User: How can a small helical protein grip a surface where greasy side chains lie among positive charges and exposed backbone groups? That is the problem at this site on the bacterial transcription elongation factor GreA.

The target sequence is: MRTTNRISKQIPQAKDPSMTKEKYASLEKKLARLEASRPAAAAEVSRLAELGDFSENVEYQLAKRKLRGINNTILFVENELRQAQIISPKKNATIVALGHTVSVETQGTQKTYTILGSSETNPTKGIISQHSPIGSALLGKKIGEHITITIAGRDVTYTVLSIS

The starting 68-residue minibinder is: QLQPIIEFIAFYPSQISEKLAALLLAFENGGDAEAFFDAFMDDNDDDEQARRAGYELWRLYREYLASQ

Modelled complex:
């Protein structure tokens, strides 16, 4: 007895559709750039194909590869935009939620993490995924709570200091 | 000394962070670290985020070794 709550029996399950408005806008700009560049890439493939075999062995193959890359990236970005769910966290929250910036103490040091969707993970900027060991352990926690995660056989403990 | 690498791994979604943790453990257990990295990249041929994360982990680990 099987019921389908969604149409999508084959949609990849691992994708995290959550993203900021800024990420969504950047993807829209990327899509526009790809769409604008596609006609020239397609014309170059057609031009080289019409020249026949005279100048084509490398140039034609590179042109085809470039066009295929553009087409594949357009499809990927369109699907991301279609599935996107915009993050809109509450201000002044007392419980850690998606989109919050959390200050923690670990090993005597204070660190700050922003919990976003998996597509925006950026270690340099302190942006962690909601599905990461740190992010998932912090979600739902209050100021003062302790969490422990294990990475590569090592335990790391964090204490929540503040939420913004 | 490895703490920054552990934190880097912990940033990623669990399915990726688990793979990265296994790769780090393989590096630490010795043997041919480049071969472990190459196998990781082959295993993740269709996952662009995992591939980028794996490449960065490899870079960070080489820097860690150079600093020893």
């Amino acid at each position: 007895m099987r019921t389908t709550n969604r149409i999508s029996k084959q949609i990849p399950q691992a994708k995290d559709p959550s993203m900021t408005k800024e990420k969504y806008a950047s993807l829209e700009k990327k899509l526009a750039r790809l769409e604008a560049s596609r006609p020239a890439a397609a014309a170059e493939v057609s031009r080289l194909a019409e020249l026949g075999d005279f100048s084509e062995n490398v140039e034609y193959q590179l042109a085809k590869r470039k066009l295929r890359g553009i087409n594949n990236t357009i499809l990927f970005v369109e699907n991301e935009l279609r599935q996107a769910q915009i993050i809109s966290p509450k201000k002044n929250a007392t419980i850690v939620a998606l989109g919050h910036t959390v200050s923690v103490e670990t090993q005597g040091t204070q660190k700050t993490y922003t919990i976003l969707g998996s597509s925006e993970t950026n270690p340099t900027k302190g942006i962690i995924s909601q599905h990461s060991p740190i992010g998932s352990a912090l979600l739902g926690k209050k100021i003062g709570e302790h969490i422990t995660i294990t990475i590569a056989g090592r335990d790391v403990t964090y204490t929540v200091l503040s939420i913004s | 000394q490895l703490q920054p690498i552990i934190e880097f791994i912990a940033f990623y979604p669990s399915q990726i962070s688990e793979k990265l943790a296994a790769l780090l453990l393989a590096f630490e257990n010795g043997g041919d670290a480049e071969a472990f990295f190459d196998a990781f990249m082959d295993d993740n041929d269709d996952d662009e985020q995992a591939r980028r994360a794996g490449y960065e982990l490899w870079r960070l680990y080489r820097e860690y070794l150079a600093s020893q």

Expert: It has to cover the nonpolar patches while offering partners to the polar groups it buries. The starting design lays its first helix against the target's Tyr113, Pro123, Ile134 and Ile151, while binder Glu7 and Glu28 pair with target Lys111 and Arg154. Every residue numbered above 100 belongs to the target, and the others discussed belong to the binder. All structures here are predicted, and the binding outcomes are computed from them rather than measured.

User: With the start as our working design, can A10L+Q49I be regarded as beneficial for engaging the target?

Expert: No, it is predicted to be detrimental. Binder Ala10 touches target Ile134 and Ile151 and hydrogen-bonds through its backbone to Ser132, while Gln49 bonds to the backbone of target Ser118. The new design cannot be placed reliably, so its contacts are unknown. Leucine may be too bulky, and isoleucine lacks glutamine's amide, but neither effect is isolated.

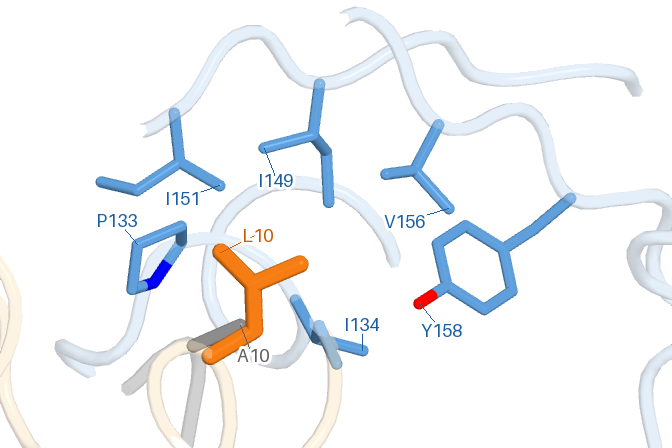
A10L near target Ile134 and Ile151, with the old side chain gray, the new one orange and target residues blue. In every panel, a dashed line is a polar contact in that particular model; the description keeps to bonds found in a majority of the models.

User: Is P13N bad news for binding?

Expert: Yes, the prediction is bad news. Pro13, in the loop after the binder's first helix, rests against target Ser118 and Ser129. Asparagine gives no dependable arrangement of the complex, so contacts cannot explain the loss.

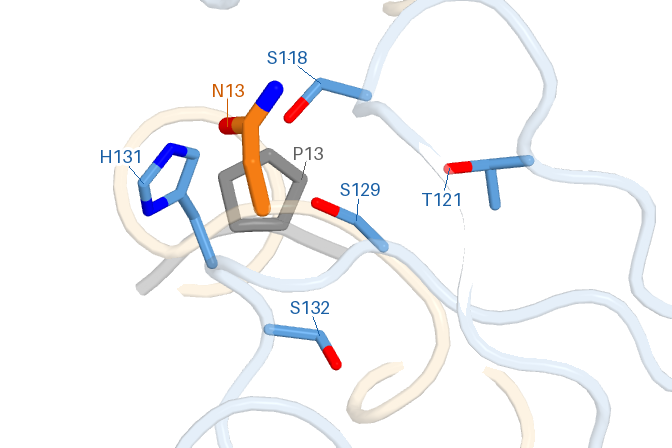
P13N beside target Ser118, Ser129 and His131.

User: Is E7W+A10E likely to harm binding?

Expert: Yes, it is predicted to be very harmful. The salt bridge from Glu7 to target Lys111 is no longer possible, and a charge replaces Ala10's methyl beside target Ile134 and Ile151. Either could be costly, though the modelled placement is too uncertain to say.

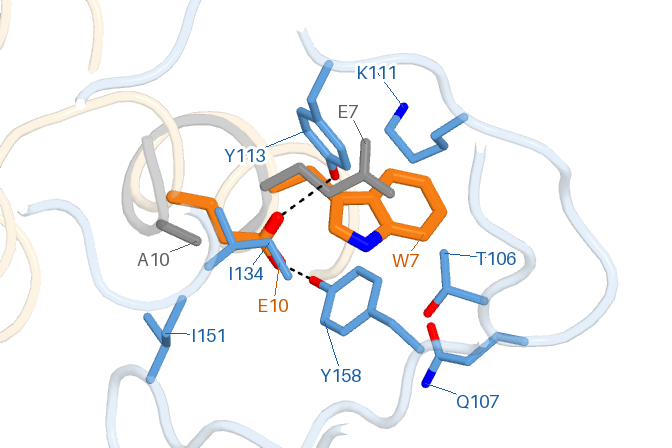
E7W+A10E with target Lys111, Tyr113, Ile134 and Ile151.

User: Evaluate F11Y+Q49Y: better binder, worse binder, or equivalent?

Expert: A worse binder, as modelled. Phe11 nestles among target Tyr113, Pro123 and Ile128, where an added hydroxyl may be awkward, and Gln49 gives up the amide that bonds to Ser118. With no trustworthy structure for the pair, the cause stays open.

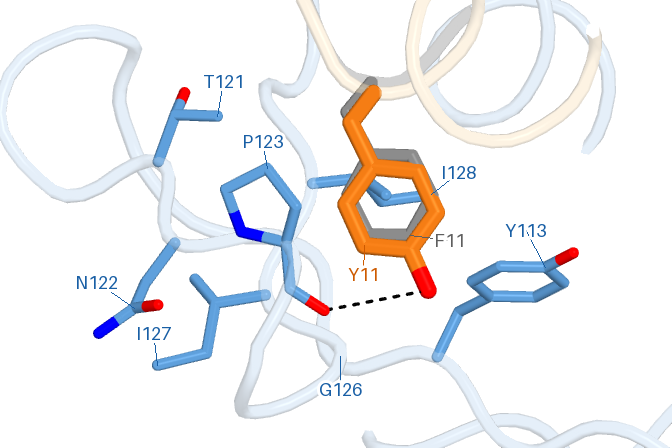
F11Y among target Tyr113, Pro123 and Ile128.

User: Would one anticipate A10G to bind less well than the working design?

Expert: No, far better binding is predicted, and A10G enters the working design. Gly10 gives up alanine's side-chain contacts with target Ile134 and Ile151, keeps the bond to Ser132, and gains a backbone-to-backbone hydrogen bond with Ile134. Removing the methyl probably lets the main chains approach, which would also fit the setbacks with leucine and glutamate here.

Elsewhere, Gln3 gains a hydrogen bond to target Thr106, Glu7 gains one to Tyr158, and Phe11 reaches Ile134. Some contacts lapse, including that of Leu25 with target Ala152.

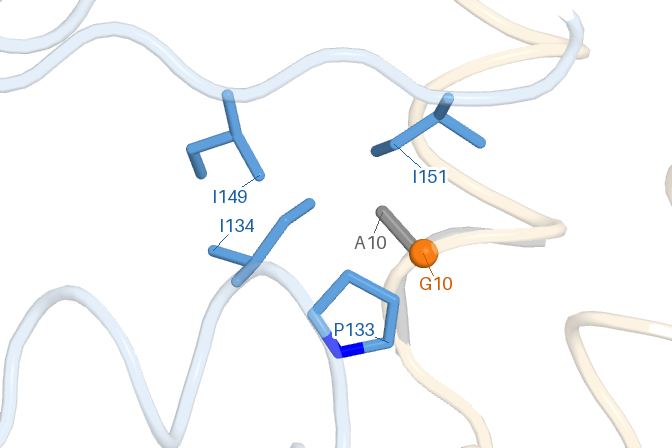
A10G next to target Pro133, Ile134 and Ile151.

User: Which better describes Q3L+F11M: stronger than the working design, or weaker?

Expert: Neither; predicted binding is equivalent, and the pair is not kept. Leu3 trades glutamine's hydrogen bonds to target Thr106 and Gln107 for nonpolar contact with Val156. Met11 still meets Tyr113, Pro123 and Ile128 but loses the backbone bond to Ser129. The bonds from Glu7 to Tyr158 and Gly10 to Ser132 also go. New packing may offset these losses.

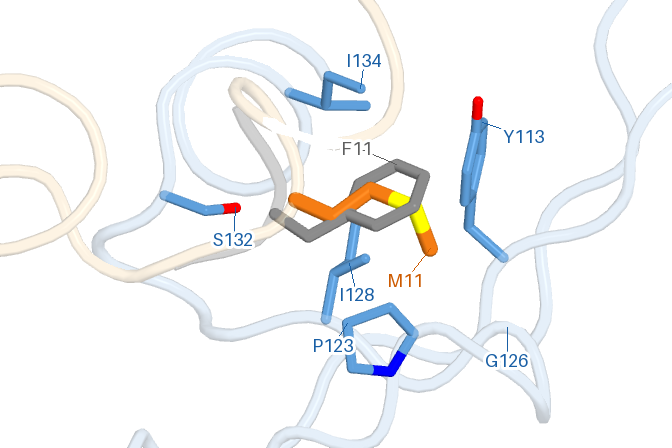
F11M among target Tyr113, Pro123, Gly126 and Ile128.

User: Can I6L be regarded as beneficial for engaging the target?

Expert: Yes, it is predicted to be beneficial, and it is carried forward. Leu6, on the first helix, touches the same target residues as isoleucine: Ile151, Arg154 and Val156. Meanwhile Leu25 regains its contact with target Ala152. Moving the side-chain branch away from the backbone may improve the fit, and leucine generally suits helices better.

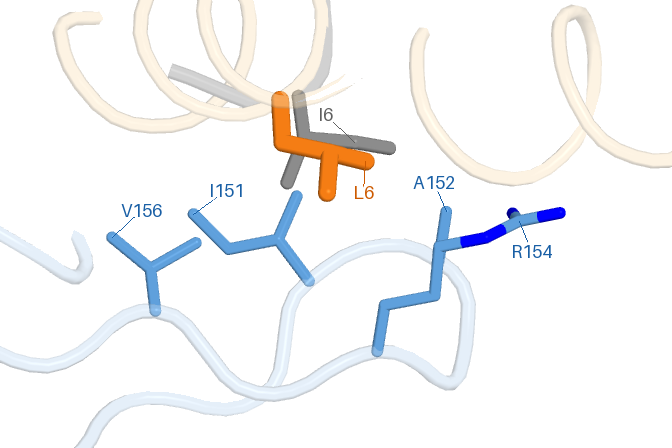
I6L facing target Ile151, Arg154 and Val156.

User: Is S14Y+L24F bad news for binding?

Expert: No, the prediction is good news, and both substitutions join the working design. On the second helix, Tyr14 loses serine's side-chain bond to target His131 but keeps the backbone one, lies along His131, Ser132 and Pro133, and hydrogen-bonds to Ser136. Phe24 settles against target Ala152, which Leu24 only grazes. Both rings plausibly cover more surface, so neither gets sole credit.

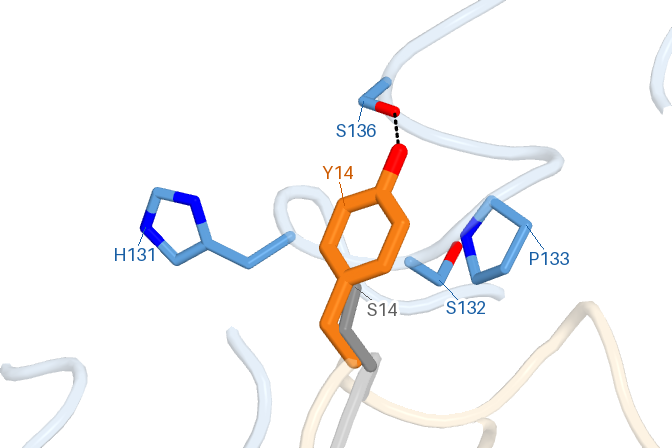
S14Y alongside target His131, Ser132, Pro133 and Ser136.

User: Is P13Q likely to harm binding?

Expert: No, it is predicted to be neutral, and proline stays. Gln13 keeps the contact with target Ser118 and exchanges Ser129 for His131. The loop apparently does not require proline's ring, although this leaves unexplained why asparagine fares worse in the starting design.

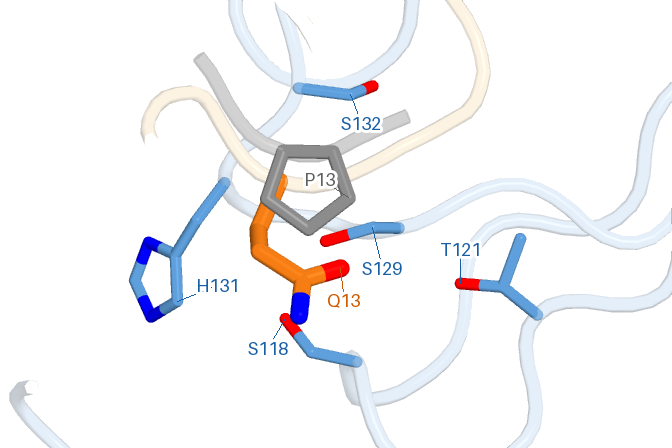
P13Q beside target Ser118, Ser129 and His131.

User: Evaluate Q3L+S17L: better, worse, or equivalent?

Expert: A far worse binder, by prediction. Gln3 hydrogen-bonds to target Thr106 and Gln107, and Ser17 sits against Pro133; the altered design finds no convincing placement. Since Q3L is tolerated alongside F11M, crowding by Leu17 is a reasonable suspicion, but the backgrounds differ and S17L is not isolated.

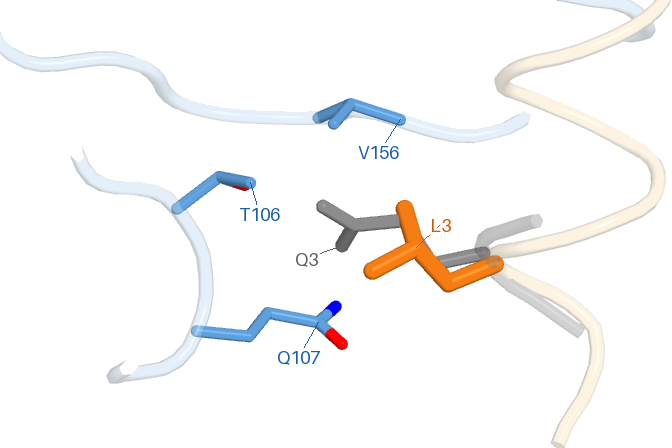
Q3L near target Thr106, Gln107 and Val156.

User: Would one anticipate E7W alone to bind less well than the working design?

Expert: Yes, much weaker binding is expected. Glu7 forms a salt bridge with target Lys111 and hydrogen bonds with Tyr113 and Tyr158. Tryptophan lies against Thr106, Ile134 and both tyrosines but makes none of those polar links, and Gln3 slips off Val156. Added bulk seems a poor exchange for a carboxylate facing a positive charge and hydroxyl donors.

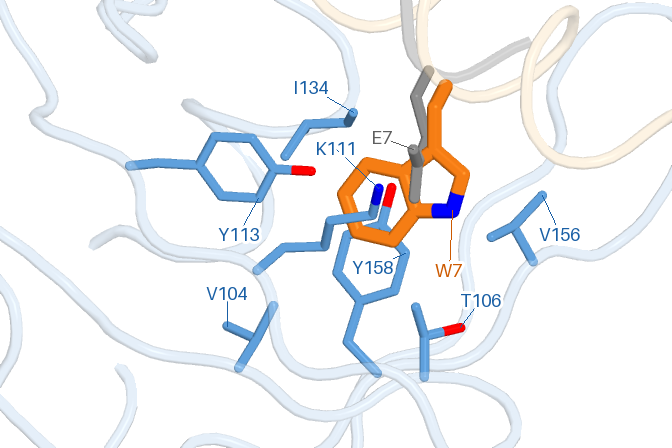
E7W among target Lys111, Tyr113, Ile134 and Tyr158.

User: Which better describes F11Y+E28R: a stronger binder or a weaker one?

Expert: A weaker one, as computed. Glu28's salt bridge to target Arg154 gives way to an arginine near that same positive charge, which probably repels it. Tyr11 keeps most of phenylalanine's contacts but leaves Ile134, and Glu7 loses Ile134 and Tyr158. Both designs containing F11Y fare worse, so the charge reversal cannot take all the blame.

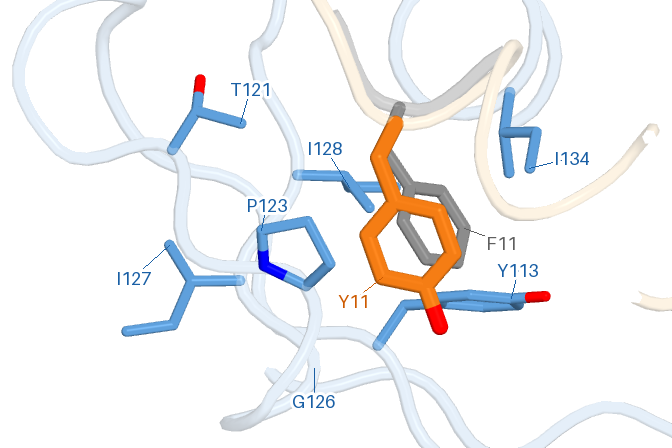
F11Y with target Tyr113, Pro123, Ile128 and Ile134.

User: Can Q3N be regarded as beneficial for engaging the target?

Expert: No, it is predicted to be detrimental. Asn3 still hydrogen-bonds to target Gln107 but no longer reaches Thr106 or Val156. Glu7 also shifts its contacts from Ile134 and Tyr158 toward Lys111 and Tyr113. The same amide on a shorter arm appears to anchor this end of the helix less well.

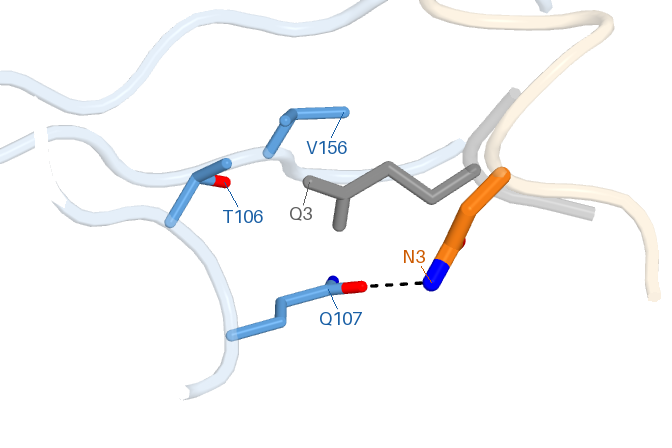
Q3N near target Thr106, Gln107 and Val156.

User: Is Q3H+Y14H bad news for binding?

Expert: Yes, it is modelled as bad news. His3 preserves the hydrogen bonds to target Thr106 and Gln107 but loses Val156. His14 bonds to the backbone of His131, without tyrosine's broad contact through Pro133 or its bond to Ser136. Glu7 again leaves Ile134 and Tyr158. Reduced packing at either substituted position could be responsible.

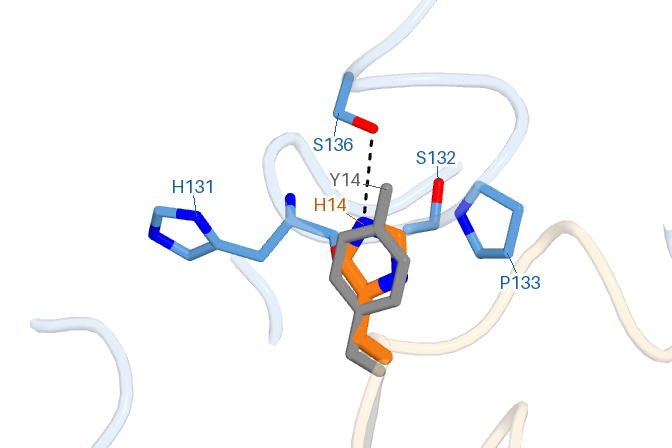
Y14H alongside target His131, Pro133 and Ser136.

User: Is E7M likely to harm binding?

Expert: Yes, severe harm is predicted. Methionine merely brushes target Lys111, Tyr113, Ile134 and Tyr158, and Gln3 loses Val156. A flexible nonpolar chain thus suffers as the large tryptophan ring does, which suggests that glutamate's charge and hydrogen bonding are what count here.

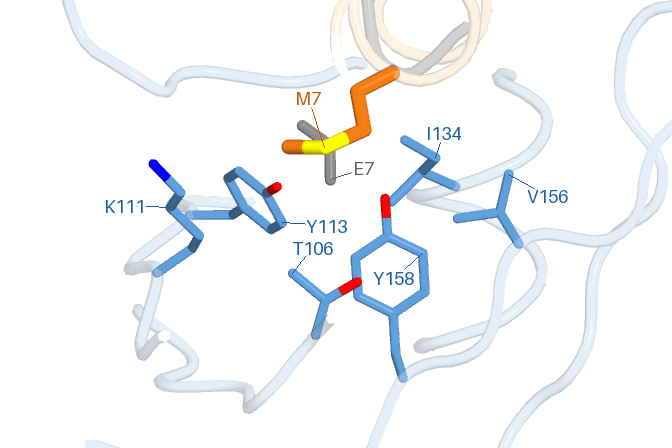
E7M among target Lys111, Tyr113, Ile134 and Tyr158.

User: Evaluate F11I: better, worse, or equivalent?

Expert: Equivalent in the prediction, so Phe11 stays. Isoleucine holds on to target Tyr113, Pro123 and Ile128 while losing Ile134 and the backbone bond to Ser129, so an aromatic ring seems optional. Glu7 loses Ile134 and Tyr158 here too, a warning against blaming that shift alone for other setbacks.

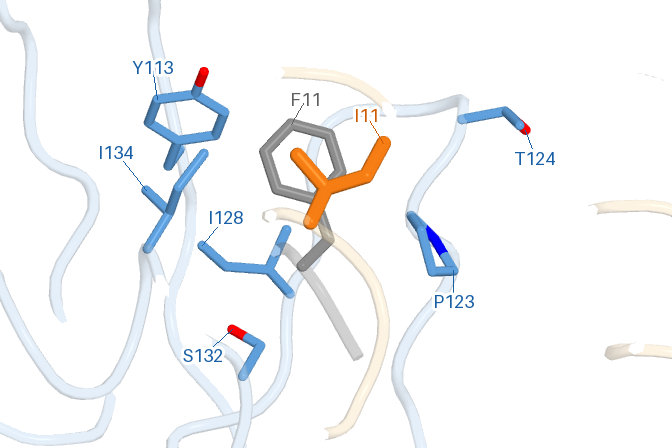
F11I among target Tyr113, Pro123 and Ile128.

User: Would one anticipate L6F to bind less well than the working design?

Expert: Yes, far weaker binding is expected. Phe6 still touches target Ile151 and Arg154 but exchanges Val156 for Ala152. Around it, Leu2 loses target Arg154, Glu7 loses Ile134, and Phe24 loses Ala152. The ring is probably too large for this spot and displaces its neighbors.

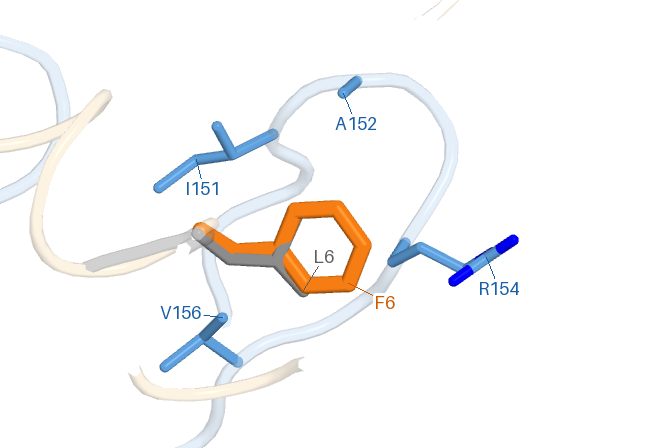
L6F facing target Ile151, Ala152, Arg154 and Val156.

User: Which better describes A21S: stronger than the working design, or weaker?

Expert: Neither; it is predicted to bind equivalently, and alanine stays. Either small side chain on the second helix rests against target Ala152, and the hydroxyl adds no new bond to the target.

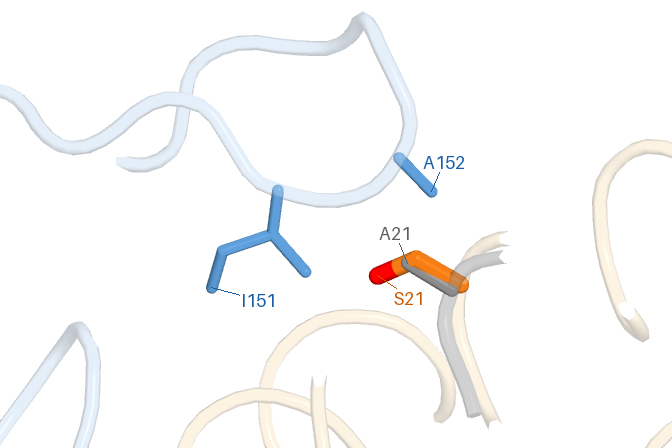
A21S beside target Ile151 and Ala152.

User: Which design is best overall?

Expert: The one carrying I6L+A10G+S14Y+L24F, which has a confidently modelled interface and is predicted to bind far better than the start.

Its sequence is: QLQPILEFIGFYPYQISEKLAALFLAFENGGDAEAFFDAFMDDNDDDEQARRAGYELWRLYREYLASQ

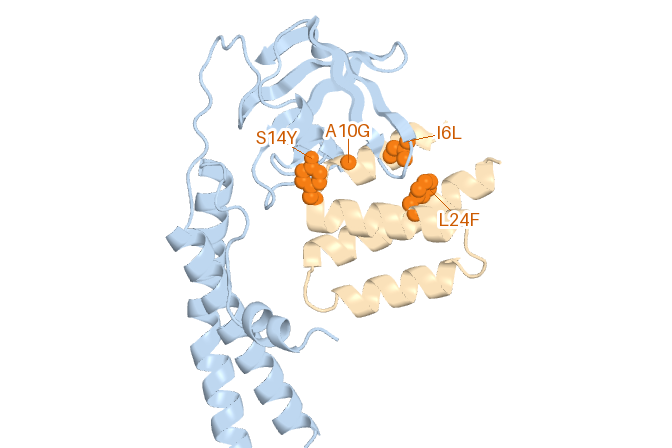
The whole final complex, with the target pale blue, the binder pale orange and the side chains that differ from the start as orange spheres.

User: What does this target want from a binder?

Expert: The predictions favor a first helix that sits close. Glycine at binder position 10 allows backbone bonding to target Ile134, and glutamate at 7 answers Lys111, Tyr113 and Tyr158. Leucine at 6 fits against Ile151, Arg154 and Val156, while glutamine at 3 reaches Thr106 and Gln107. Position 11 suits a hydrophobic side chain against Tyr113, Pro123 and Ile128, with isoleucine doing about as well as phenylalanine.

On the second helix, they favor Tyr14 along target His131 to Pro133 together with Phe24 against Ala152, and retain Glu28 opposite Arg154. Glutamine at 13 and serine at 21 are tolerated without gain.

They argue against nonpolar replacements for Glu7, phenylalanine at 6, and asparagine at 3 or 13. Larger residues at 10 or 17, tyrosine at 11, histidine at 14, arginine at 28 and replacements for Gln49 also look risky, though that evidence comes only from paired substitutions.